The starting design was an antibody Fv modelled against a GNAT family N-acetyltransferase from Bacillaceae. It sat across a stretch of target strand and the neighbouring helices, with the heavy chain (HC) making most of the contacts and the light chain (LC) adding a few.

Target sequence: MKFIFLDFDVIKGEEIDLHLMKTVPGNKDKNWVPAYHFNISLSGLSKPIGKIDIRIGYNENLYYGGHIGYSVNEQYRGNHYAAKAVWLLRKVAHAHEMEKLFITCNPDNIASRKTCEYVGANLLEIVDVPKENEMYQRGEKEKCIYEWVCT

Starting design: VH: EVQLVQSGAEVKKPGASVKVSCKASGYTFYRHYVHWVRQAPGQGLEWIGGILAFDGKPKYRQKFQGRVTMTADTSTSTVYMELSSLRSEDTAVYYCARPRPLPPYATGPKDGEVWGQGTLVTVSS VL: DVQVTQSPSSLSASVGDRVTITCRSSQSVPVLIGSSLLSWYLHKPGKAPQLLIYEASKRASGVPDRFSGSGSGTDFTLTISSLQPEDFATYYCMQLSGVVLTFGQGTKVEIK

A model of the two together, with the target as the first chain:
Amino acid sequence: MKFIFLDFDVIKGEEIDLHLMKTVPGNKDKNWVPAYHFNISLSGLSKPIGKIDIRIGYNENLYYGGHIGYSVNEQYRGNHYAAKAVWLLRKVAHAHEMEKLFITCNPDNIASRKTCEYVGANLLEIVDVPKENEMYQRGEKEKCIYEWVCT
Amino acid sequence: EVQLVQSGAEVKKPGASVKVSCKASGYTFYRHYVHWVRQAPGQGLEWIGGILAFDGKPKYRQKFQGRVTMTADTSTSTVYMELSSLRSEDTAVYYCARPRPLPPYATGPKDGEVWGQGTLVTVSS
Amino acid sequence: DVQVTQSPSSLSASVGDRVTITCRSSQSVPVLIGSSLLSWYLHKPGKAPQLLIYEASKRASGVPDRFSGSGSGTDFTLTISSLQPEDFATYYCMQLSGVVLTFGQGTKVEIK
């Protein structure tokens, strides 16, 4: 069974838009799921102010790494743009029949924790990252696991 | 050894409050919810709520919203459950519990679910 | 609002009997990485509840082989293959959704 990417091109929001930059196919042998990568821009503009990605499917690695990653350029922080971008990804999640997603962050990452709270995600637990995981090797030894019901 | 040890039995009058403690040991306290479950005479098990010490934010069953307060003290690894405006229907054994870690973590002996011994709270005139 | 209903509410059986208890949820029980988040407990008066089965079918540590669980979606079953005298108890199923626990009303198993 093969995965088929959908044509999202631009997802428009009130203050920001998401512009599809690329798709990354999955790899069942490596337990990788497919992903969409977007640039974040102010509404009606194409200049990127950040980026956001969503991974489609479920596996053990996504529990630690989460389904969604994001960053907003420093000069645009403080406007909740990360959270608003996460919220817009509901369109992608719904299109792939994903009703619950994981979002993860390091416990000391206050900004990301507030982003999770803003979209109404629930903190389930804090876990050790397995030593064999590449995040551990980068020094990410603990993760907050948020569950986001995106329906 | 993972343990949850609760405070002793209490007898209260209607309208009073009760505060039950649950001291945890043998695991990393702040990482996991501690839940409170009760059983009144002749009734089944009833979830009251839970709290995660990491952020100190409780979740309550709607039925108890406004009457229950849960707090966590990381320095003593202790969770408290306070139930106010007591009624005779609140007579029950109150348990604290730490759930199994979610998949994929639940693999070893320390990953088991742990319950406190129970605290009888009697509400009578 | 999720409702979890067990059947039967009570039963009487003899030592050695096969006992089956069912659990039905009003909504599909949440699945995490292929595992339904549905548990079974044994509860005796004066004792804390004892976890028997987690993730629908996995036996908790120290639980005898005579206990087994099955099911998916909304319908789950606990089976005791050969009832023993110590199995007189009330049994509960419980579903986990996020951090919310929902117990069935219980099934009392009485030994003849």
């Amino acid at each position: 069974m093969k995965f088929i990417f959908l044509d999202f091109d631009v997802i428009k929001g009130e203050e920001i838009d998401l512009h599809l930059m690329k798709t990354v196919p999955g790899n069942k042998d490596k337990n990788w799921v497919p992903a969409y990568h977007f640039n974040i821009s102010l509404s009606g503009l194409s200049k990127p102010i950040g980026k956001i990605d969503i991974r489609i499917g479920y596996n053990e690695n996504l529990y630690y790494g989460g389904h969604i990653g994001y960053s907003v350029n420093e000069q645009y922080r403080g406007n909740h743009y990360a959270a608003k971008a996460v919220w817009l990804l509901r369109k992608v999640a719904h299109a792939h029949e994903m009703e619950k997603l994981f979002i993860t962050c390091n416990p000391d990452n206050i900004a990301s924790r507030k982003t999770c709270e803003y979209v109404g995600a629930n903190l389930l637990e804090i876990v050790d990252v397995p030593k064999e995981n590449e995040m551990y090797q980068r020094g990410e030894k603990e993760k907050c696991i948020y569950e986001w019901v995106c329906t | 050894e993972v343990q949850l040890v609760q405070s002793g039995a209490e007898v209260k009058k209607p309208g009073a409050s009760v505060k039950v403690s649950c001291k945890a040991s043998g695991y990393t306290f702040y990482r996991h919810y501690v839940h409170w479950v009760r059983q009144a005479p002749g009734q089944g098990l009833e979830w009251i709520g839970g709290i995660l010490a990491f952020d100190g934010k409780p979740k309550y069953r709607q039925k108890f919203q406004g009457r229950v307060t849960m707090t966590a003290d990381t320095s003593t690894s202790t969770v408290y459950m306070e139930l106010s405006s007591l009624r005779s229907e609140d007579t029950a054994v109150y348990y604290c519990a730490r759930p199994r870690p979610l998949p994929p973590y639940a693999t070893g002996p320390k990953d088991g679910e742990v319950w406190g011994q129970g605290t009888l709270v009697t509400v009578s005139s | 609002d999720v409702q979890v209903t067990q059947s039967p509410s009570s039963l009487s059986a003899s030592v050695g009997d096969r006992v089956t208890i069912t659990c039905r949820s009003s909504q599909s029980v949440p699945v995490l990485i292929g595992s339904s988040l549905l548990s079974w407990y044994l509860h005796k008066p004066g004792k804390a509840p004892q976890l028997l089965i987690y993730e629908a079918s996995k036996r908790a540590s120290g639980v005898p082989d005579r206990f087994s669980g099955s099911g998916s979606g909304t319908d789950f079953t606990l089976t005791i293959s050969s009832l023993q005298p110590e199995d007189f108890a009330t049994y509960y199923c419980m579903q986990l959704s996020g951090v919310v626990l929902t117990f069935g009303q219980g099934t009392k198993v009485e030994i003849k």

All structures and outcomes here were computed, and none was measured by experiment. Numbering is sequential along each chain, not by an antibody scheme. Binder residues are marked HC or LC, and unmarked residues belong to the target.

HC R31 formed salt bridges with D128 and E142 and a backbone hydrogen bond with I126. HC L52 and HC F54 lay against L123 and I126, HC K57 paired with E117, and HC K59 hydrogen-bonded to N122. The third HC loop covered Y63, Y64 and part of the strand, while LC L32 met F102 and LC V99 met L124. Each step was compared with the template, the best design up to that point.

The first step made mutant HC R31L/P101H, and predicted binding was greatly diminished. No reliable pose emerged. Leucine could not keep the salt bridges of HC R31, which is a plausible cause. However, HC P101, which had only grazed E125, may have helped shape its loop, so neither change could be blamed alone.

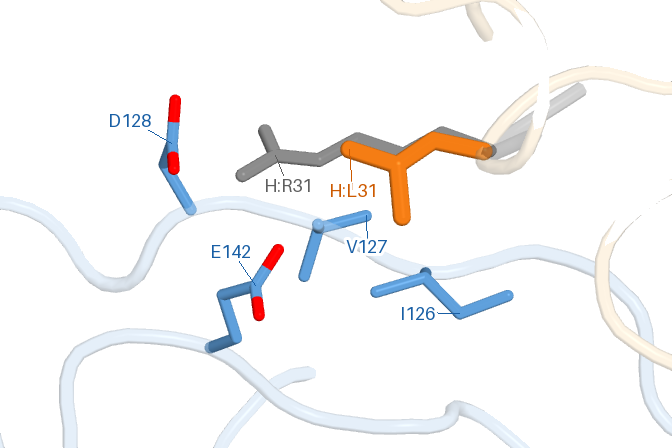
HC R31L is overlaid on the earlier pose near target I126, D128 and E142, with the old side chain gray, the new one orange and target residues blue. Throughout, dashed lines are the polar contacts of just the one model drawn; the discussion ignores those that don't recur across predictions.

The thing to know about HC F54D/LC I33N is that it sharply weakened the modelled interaction, leaving the pose uncertain. HC F54 had rested against P107, R113, L123, I126 and C144, a largely nonpolar patch that would suit a charged aspartate poorly. LC I33 had only brushed N59 and E60, though its share of the loss could not be separated.

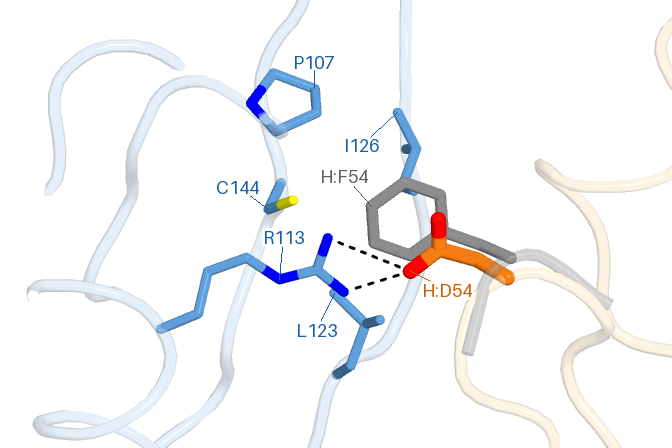
HC F54D is shown with target P107, R113, L123, I126 and C144.

Variant HC L52Y gave a large loss of predicted affinity. Leucine had fitted against L123 and I126, whereas the tyrosine variant could not be placed with confidence. The larger, more rigid ring probably lacked room.

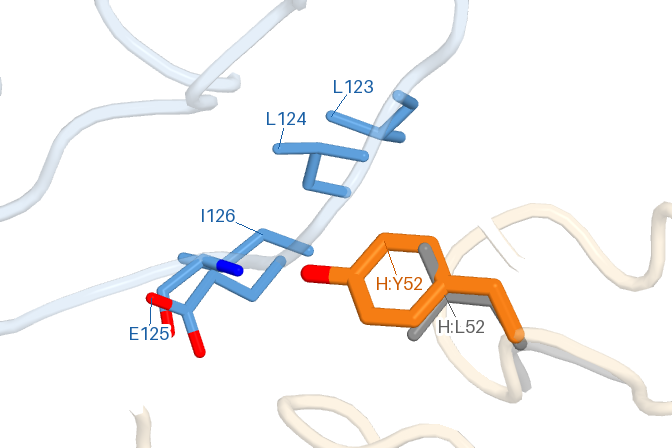
HC L52Y is overlaid on the earlier pose beside target L123 to I126.

The LC L32Q variant seemed, in the prediction, to bind far less strongly than the template, and it had no dependable pose. Leucine had leaned on F102. A polar amide is costly to bury without hydrogen-bond partners, which may explain why glutamine could not stand in.

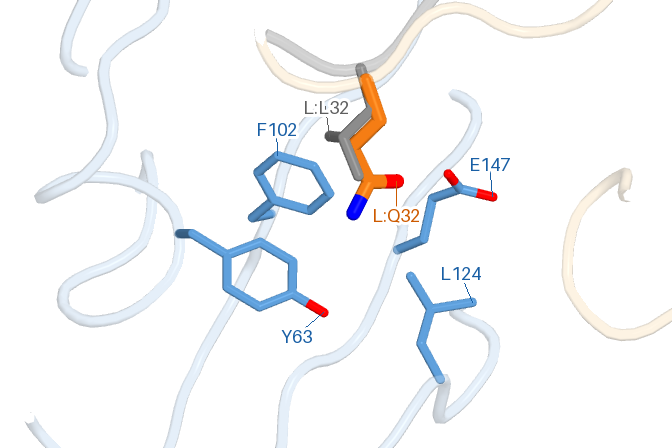
LC L32Q is shown with target Y63, F102, L124 and E147.

With HC F54N, computed affinity fell steeply and no trustworthy pose remained. This change came alone and added no charge, suggesting that losing the ring from the patch around L123 and I126 was damaging enough in itself.

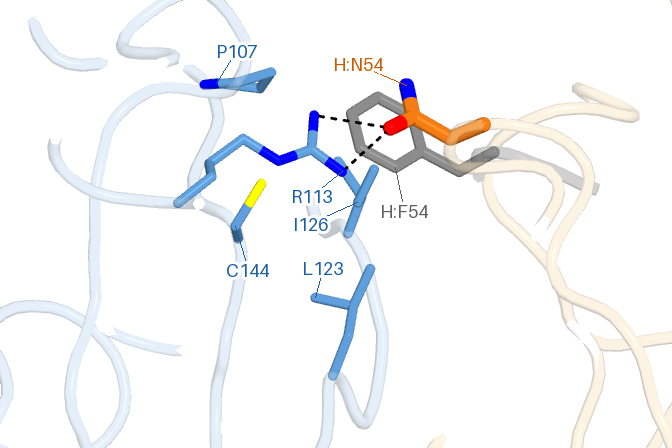
HC F54N is shown among target P107, R113, L123, I126 and C144.

In mutant HC L52K, expected binding was severely diminished. The pose was unresolved, but lysine would have brought a long, charged side chain to where leucine met L123 and I126. Together with the tyrosine result, this pointed to a confined, nonpolar site.

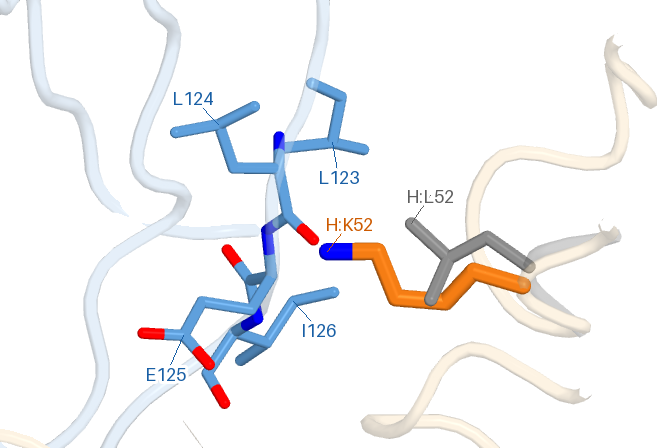
HC L52K is overlaid on the earlier pose beside target L123 to I126.

The point about HC D55L is that it greatly weakened the predicted interaction. Aspartate had made only glancing contact with R113 and L123, and the variant had no reliable pose, so the contacts did not explain the size of the loss. Attraction to R113 or support for the loop's turn might have mattered.

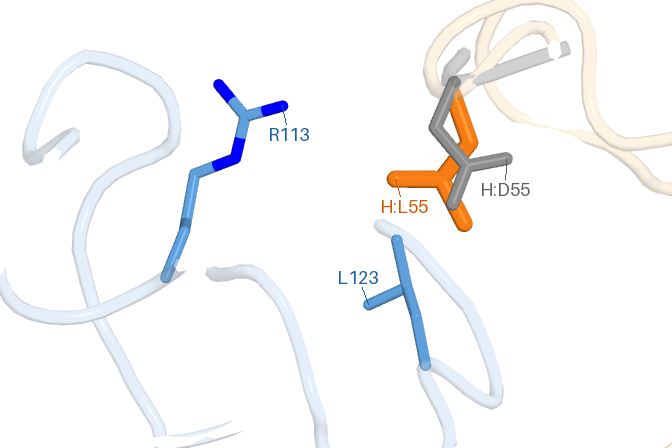
HC D55L is shown with target R113 and L123.

Variant HC L52V/LC I33F brought a gain in predicted affinity and became the template. Valine touched L123 and I126 more lightly than leucine had, while phenylalanine turned a marginal contact into packing against N59, E60 and Y63. HC L102 gained a backbone hydrogen bond to E125 but left Y63, and HC R31 lost its backbone bond with I126. Relieved crowding and added aromatic surface were both plausible benefits, which this step could not separate.

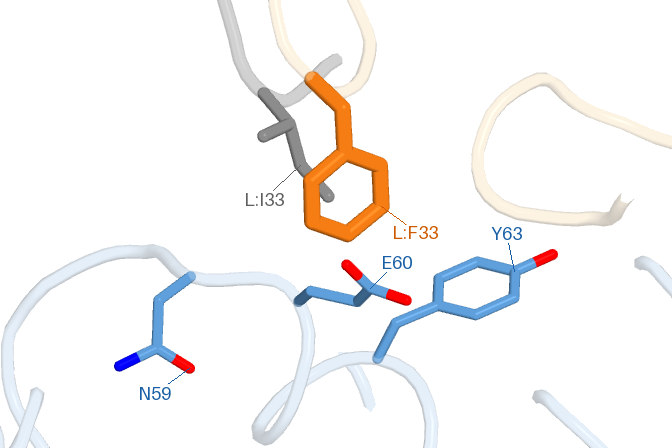
LC I33F is shown with target N59, E60 and Y63.

The LC S97D variant appeared in the model to bind more strongly than the template, and it was carried forward. Serine had scarcely reached K100, whereas aspartate formed a salt bridge with it. That attraction apparently outweighed the repulsion from nearby E147.

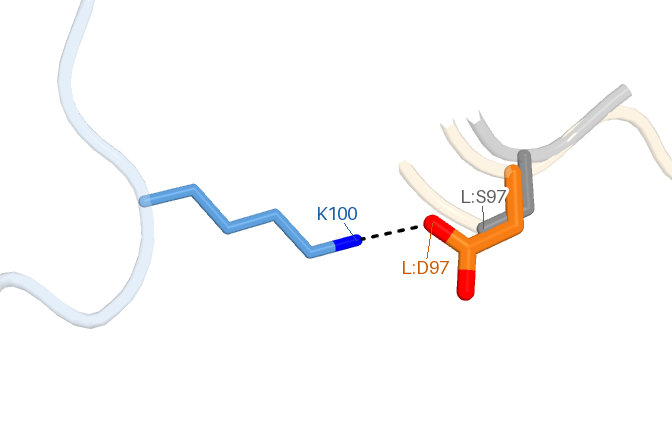
LC S97D is shown with target K100.

With HC Y33T, predicted affinity fell. In the template, tyrosine hydrogen-bonded to the backbone of L123 and packed against L123 and L124. Threonine bonded to the backbone of L124 instead and gave up the packing. Other HC residues gained contacts with L123 and I126, but these did not seem to compensate for the ring.

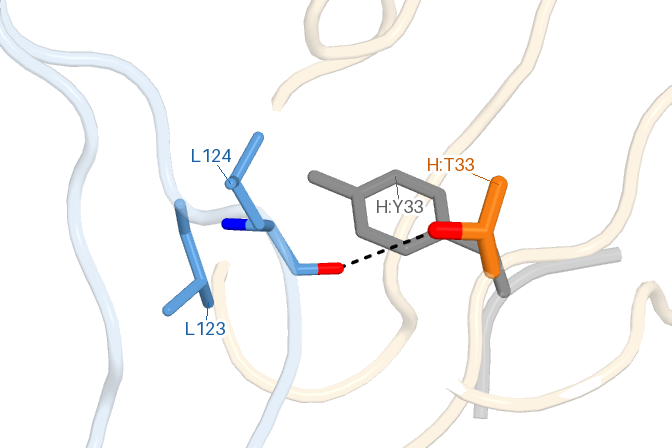
HC Y33T is shown with target L123 and L124.

Mutant HC V52L restored the starting residue, and computed binding was diminished. Leucine packed more fully against L123 and I126, and HC R31 gained packing on E142, while HC K57 lost packing on E117. This step isolated valine as the better residue in this template. More local contact was no advantage, perhaps because the smaller side chain let its neighbours settle.

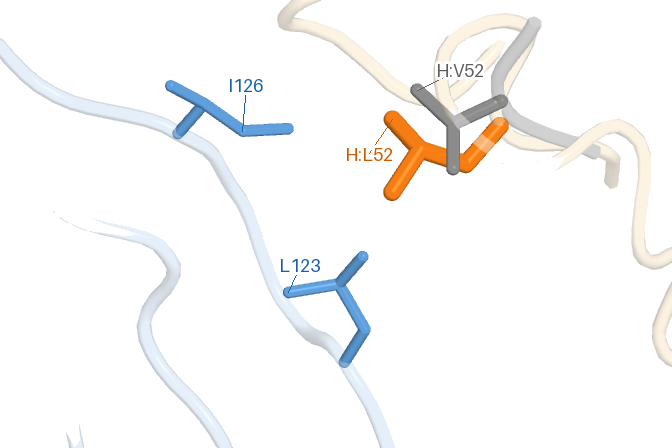
HC V52L is shown with target L123 and I126.

The thing to note about HC L102I is that it weakened the modelled interaction. Isoleucine kept the contact with L124 but lost both the packing and the backbone hydrogen bond with E125. Packing of HC P104 on Y63 and HC K57 on E117 also disappeared. Branching closer to the backbone may have shifted the loop.

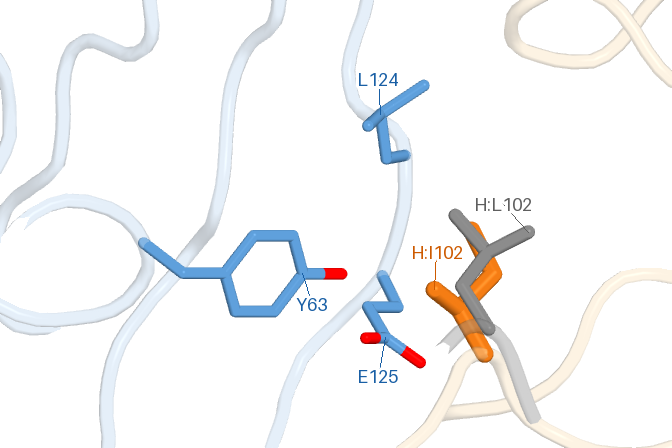
HC L102I is shown with target Y63, L124 and E125.

Variant LC F33T led to a loss of predicted affinity. Threonine touched Y58 in place of N59, E60 and Y63, while HC Y105 gained packing on Y64 and HC K57 lost it on E117. The small polar side chain probably could not replace the ring's broad contact.

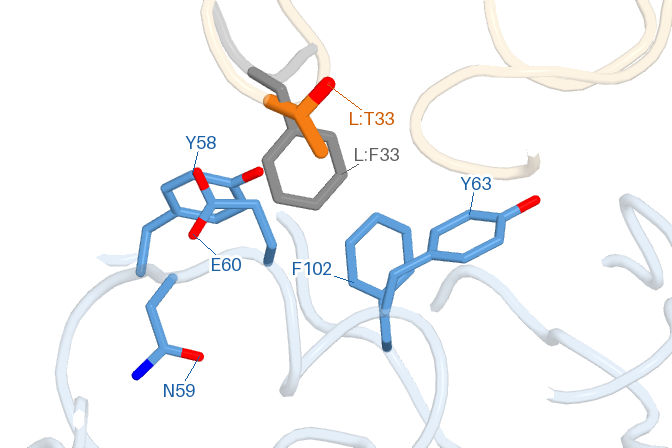
LC F33T is shown with target Y58, N59, E60, Y63 and F102.

By computation, HC R31I/Y33I seemed to bind far less strongly than the template, with no convincing pose. The isoleucines could supply neither the salt bridges to D128 and E142 nor the side-chain hydrogen bond to the L123 backbone. Either loss could have contributed.

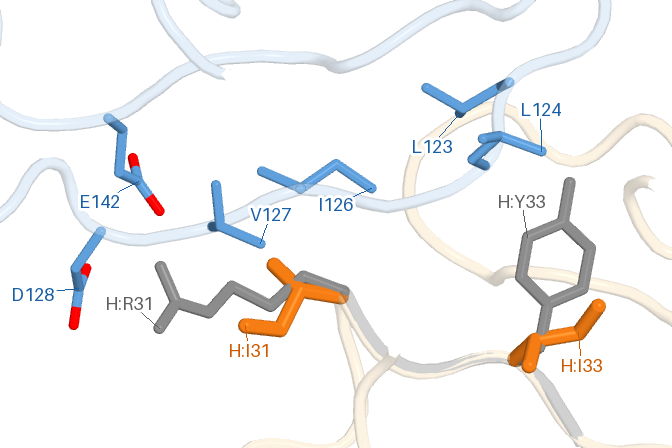
HC R31I/Y33I is overlaid on the earlier pose near target L123, L124, I126, D128 and E142.

With LC F33Y, expected affinity fell. Tyrosine kept the packing against N59, E60 and Y63 and added hydrogen bonds to the backbones of N59 and Y63, so the contacts did not account for the result. Stripping water from the hydroxyl may have cost more than those bonds returned.

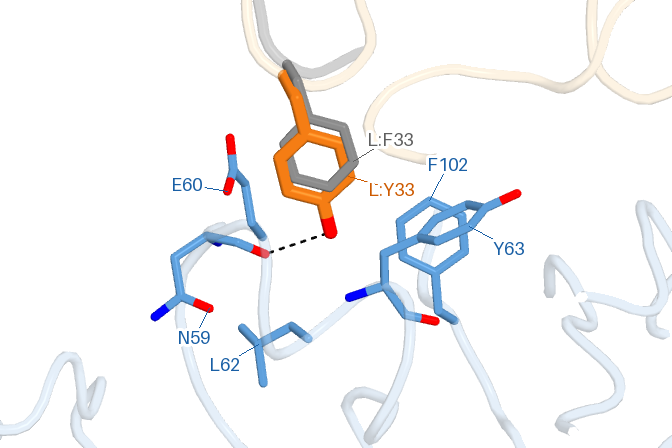
LC F33Y is shown with target N59, E60, L62, Y63 and F102.

In mutant HC P103S, predicted binding was enhanced, and it became the template. Proline had only skimmed Y63. Serine hydrogen-bonded to Y64, packed against Y64 and V127, and made a backbone hydrogen bond to E125. HC Y105 also engaged E60 and HC K59 packed against N122, although HC P104 and HC K57 lost some packing. Unlike proline, serine offers a backbone NH, a hydroxyl and flexibility, which may have let the loop fit better.

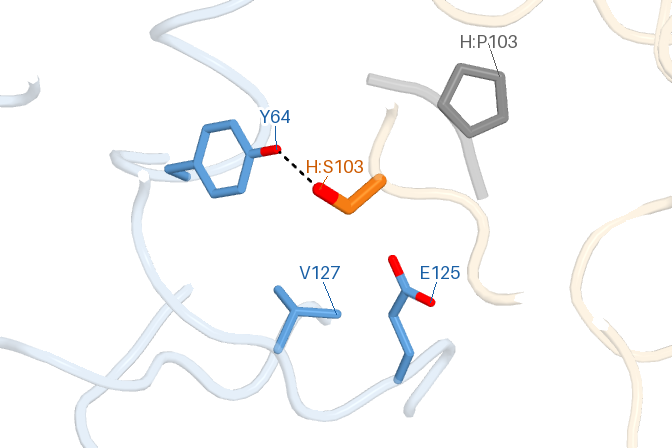
HC P103S is shown with target Y64, E125 and V127, with the old binder overlaid on the new pose.

The thing to know about HC K57L is that it left the predicted interaction about as strong as before, so the template stayed. The salt bridge with E117 gave way to packing against it, HC R31 gained a hydrogen bond to the I126 backbone, and HC F54 lost contact with L123. These shifts may have balanced out, or the salt bridge may have been worth little.

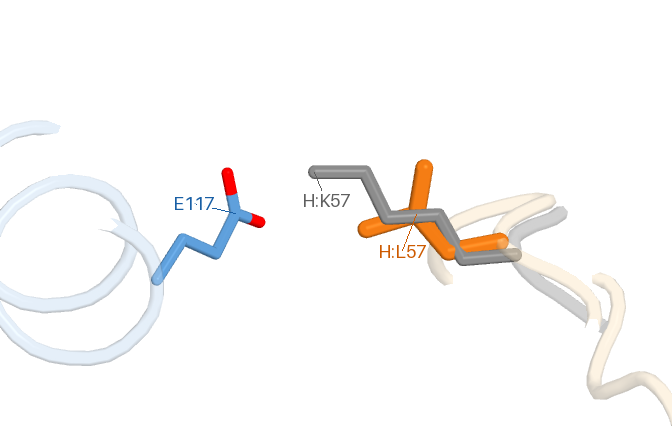
HC K57L is shown with target E117.

The best design overall carried HC L52V/P103S and LC I33F/S97D. It was predicted to bind far better than the start, and its interface was modelled with confidence.

Final design: VH: EVQLVQSGAEVKKPGASVKVSCKASGYTFYRHYVHWVRQAPGQGLEWIGGIVAFDGKPKYRQKFQGRVTMTADTSTSTVYMELSSLRSEDTAVYYCARPRPLSPYATGPKDGEVWGQGTLVTVSS VL: DVQVTQSPSSLSASVGDRVTITCRSSQSVPVLFGSSLLSWYLHKPGKAPQLLIYEASKRASGVPDRFSGSGSGTDFTLTISSLQPEDFATYYCMQLDGVVLTFGQGTKVEIK

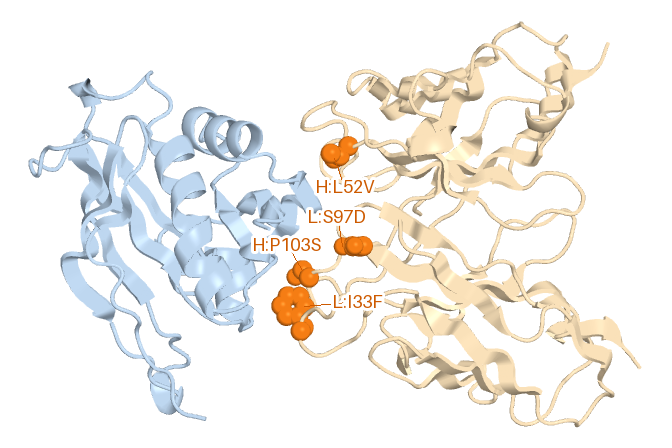
The whole final complex is shown with the target pale blue, the binder pale orange and the side chains that differ from the start as orange spheres.

The predictions favored a binder that covered the target's nonpolar L123, L124 and I126 without crowding them, using aromatic rings at HC 33 and HC 54, a small valine at HC 52 and leucine at HC 102. Around Y63 and F102, they preferred leucine at LC 32 and phenylalanine at LC 33. The favored polar residues were serine at HC 103 facing Y64 and E125, aspartate at LC 97 facing K100, and aspartate at HC 55. Arginine at HC 31, opposite D128 and E142, also seemed worth keeping, although it was never changed alone, while HC 57 accepted lysine or leucine. The predictions argued against bulk or charge at HC 52, small polar replacements for the rings, glutamine at LC 32, and even the close substitutes isoleucine at HC 102 and tyrosine at LC 33.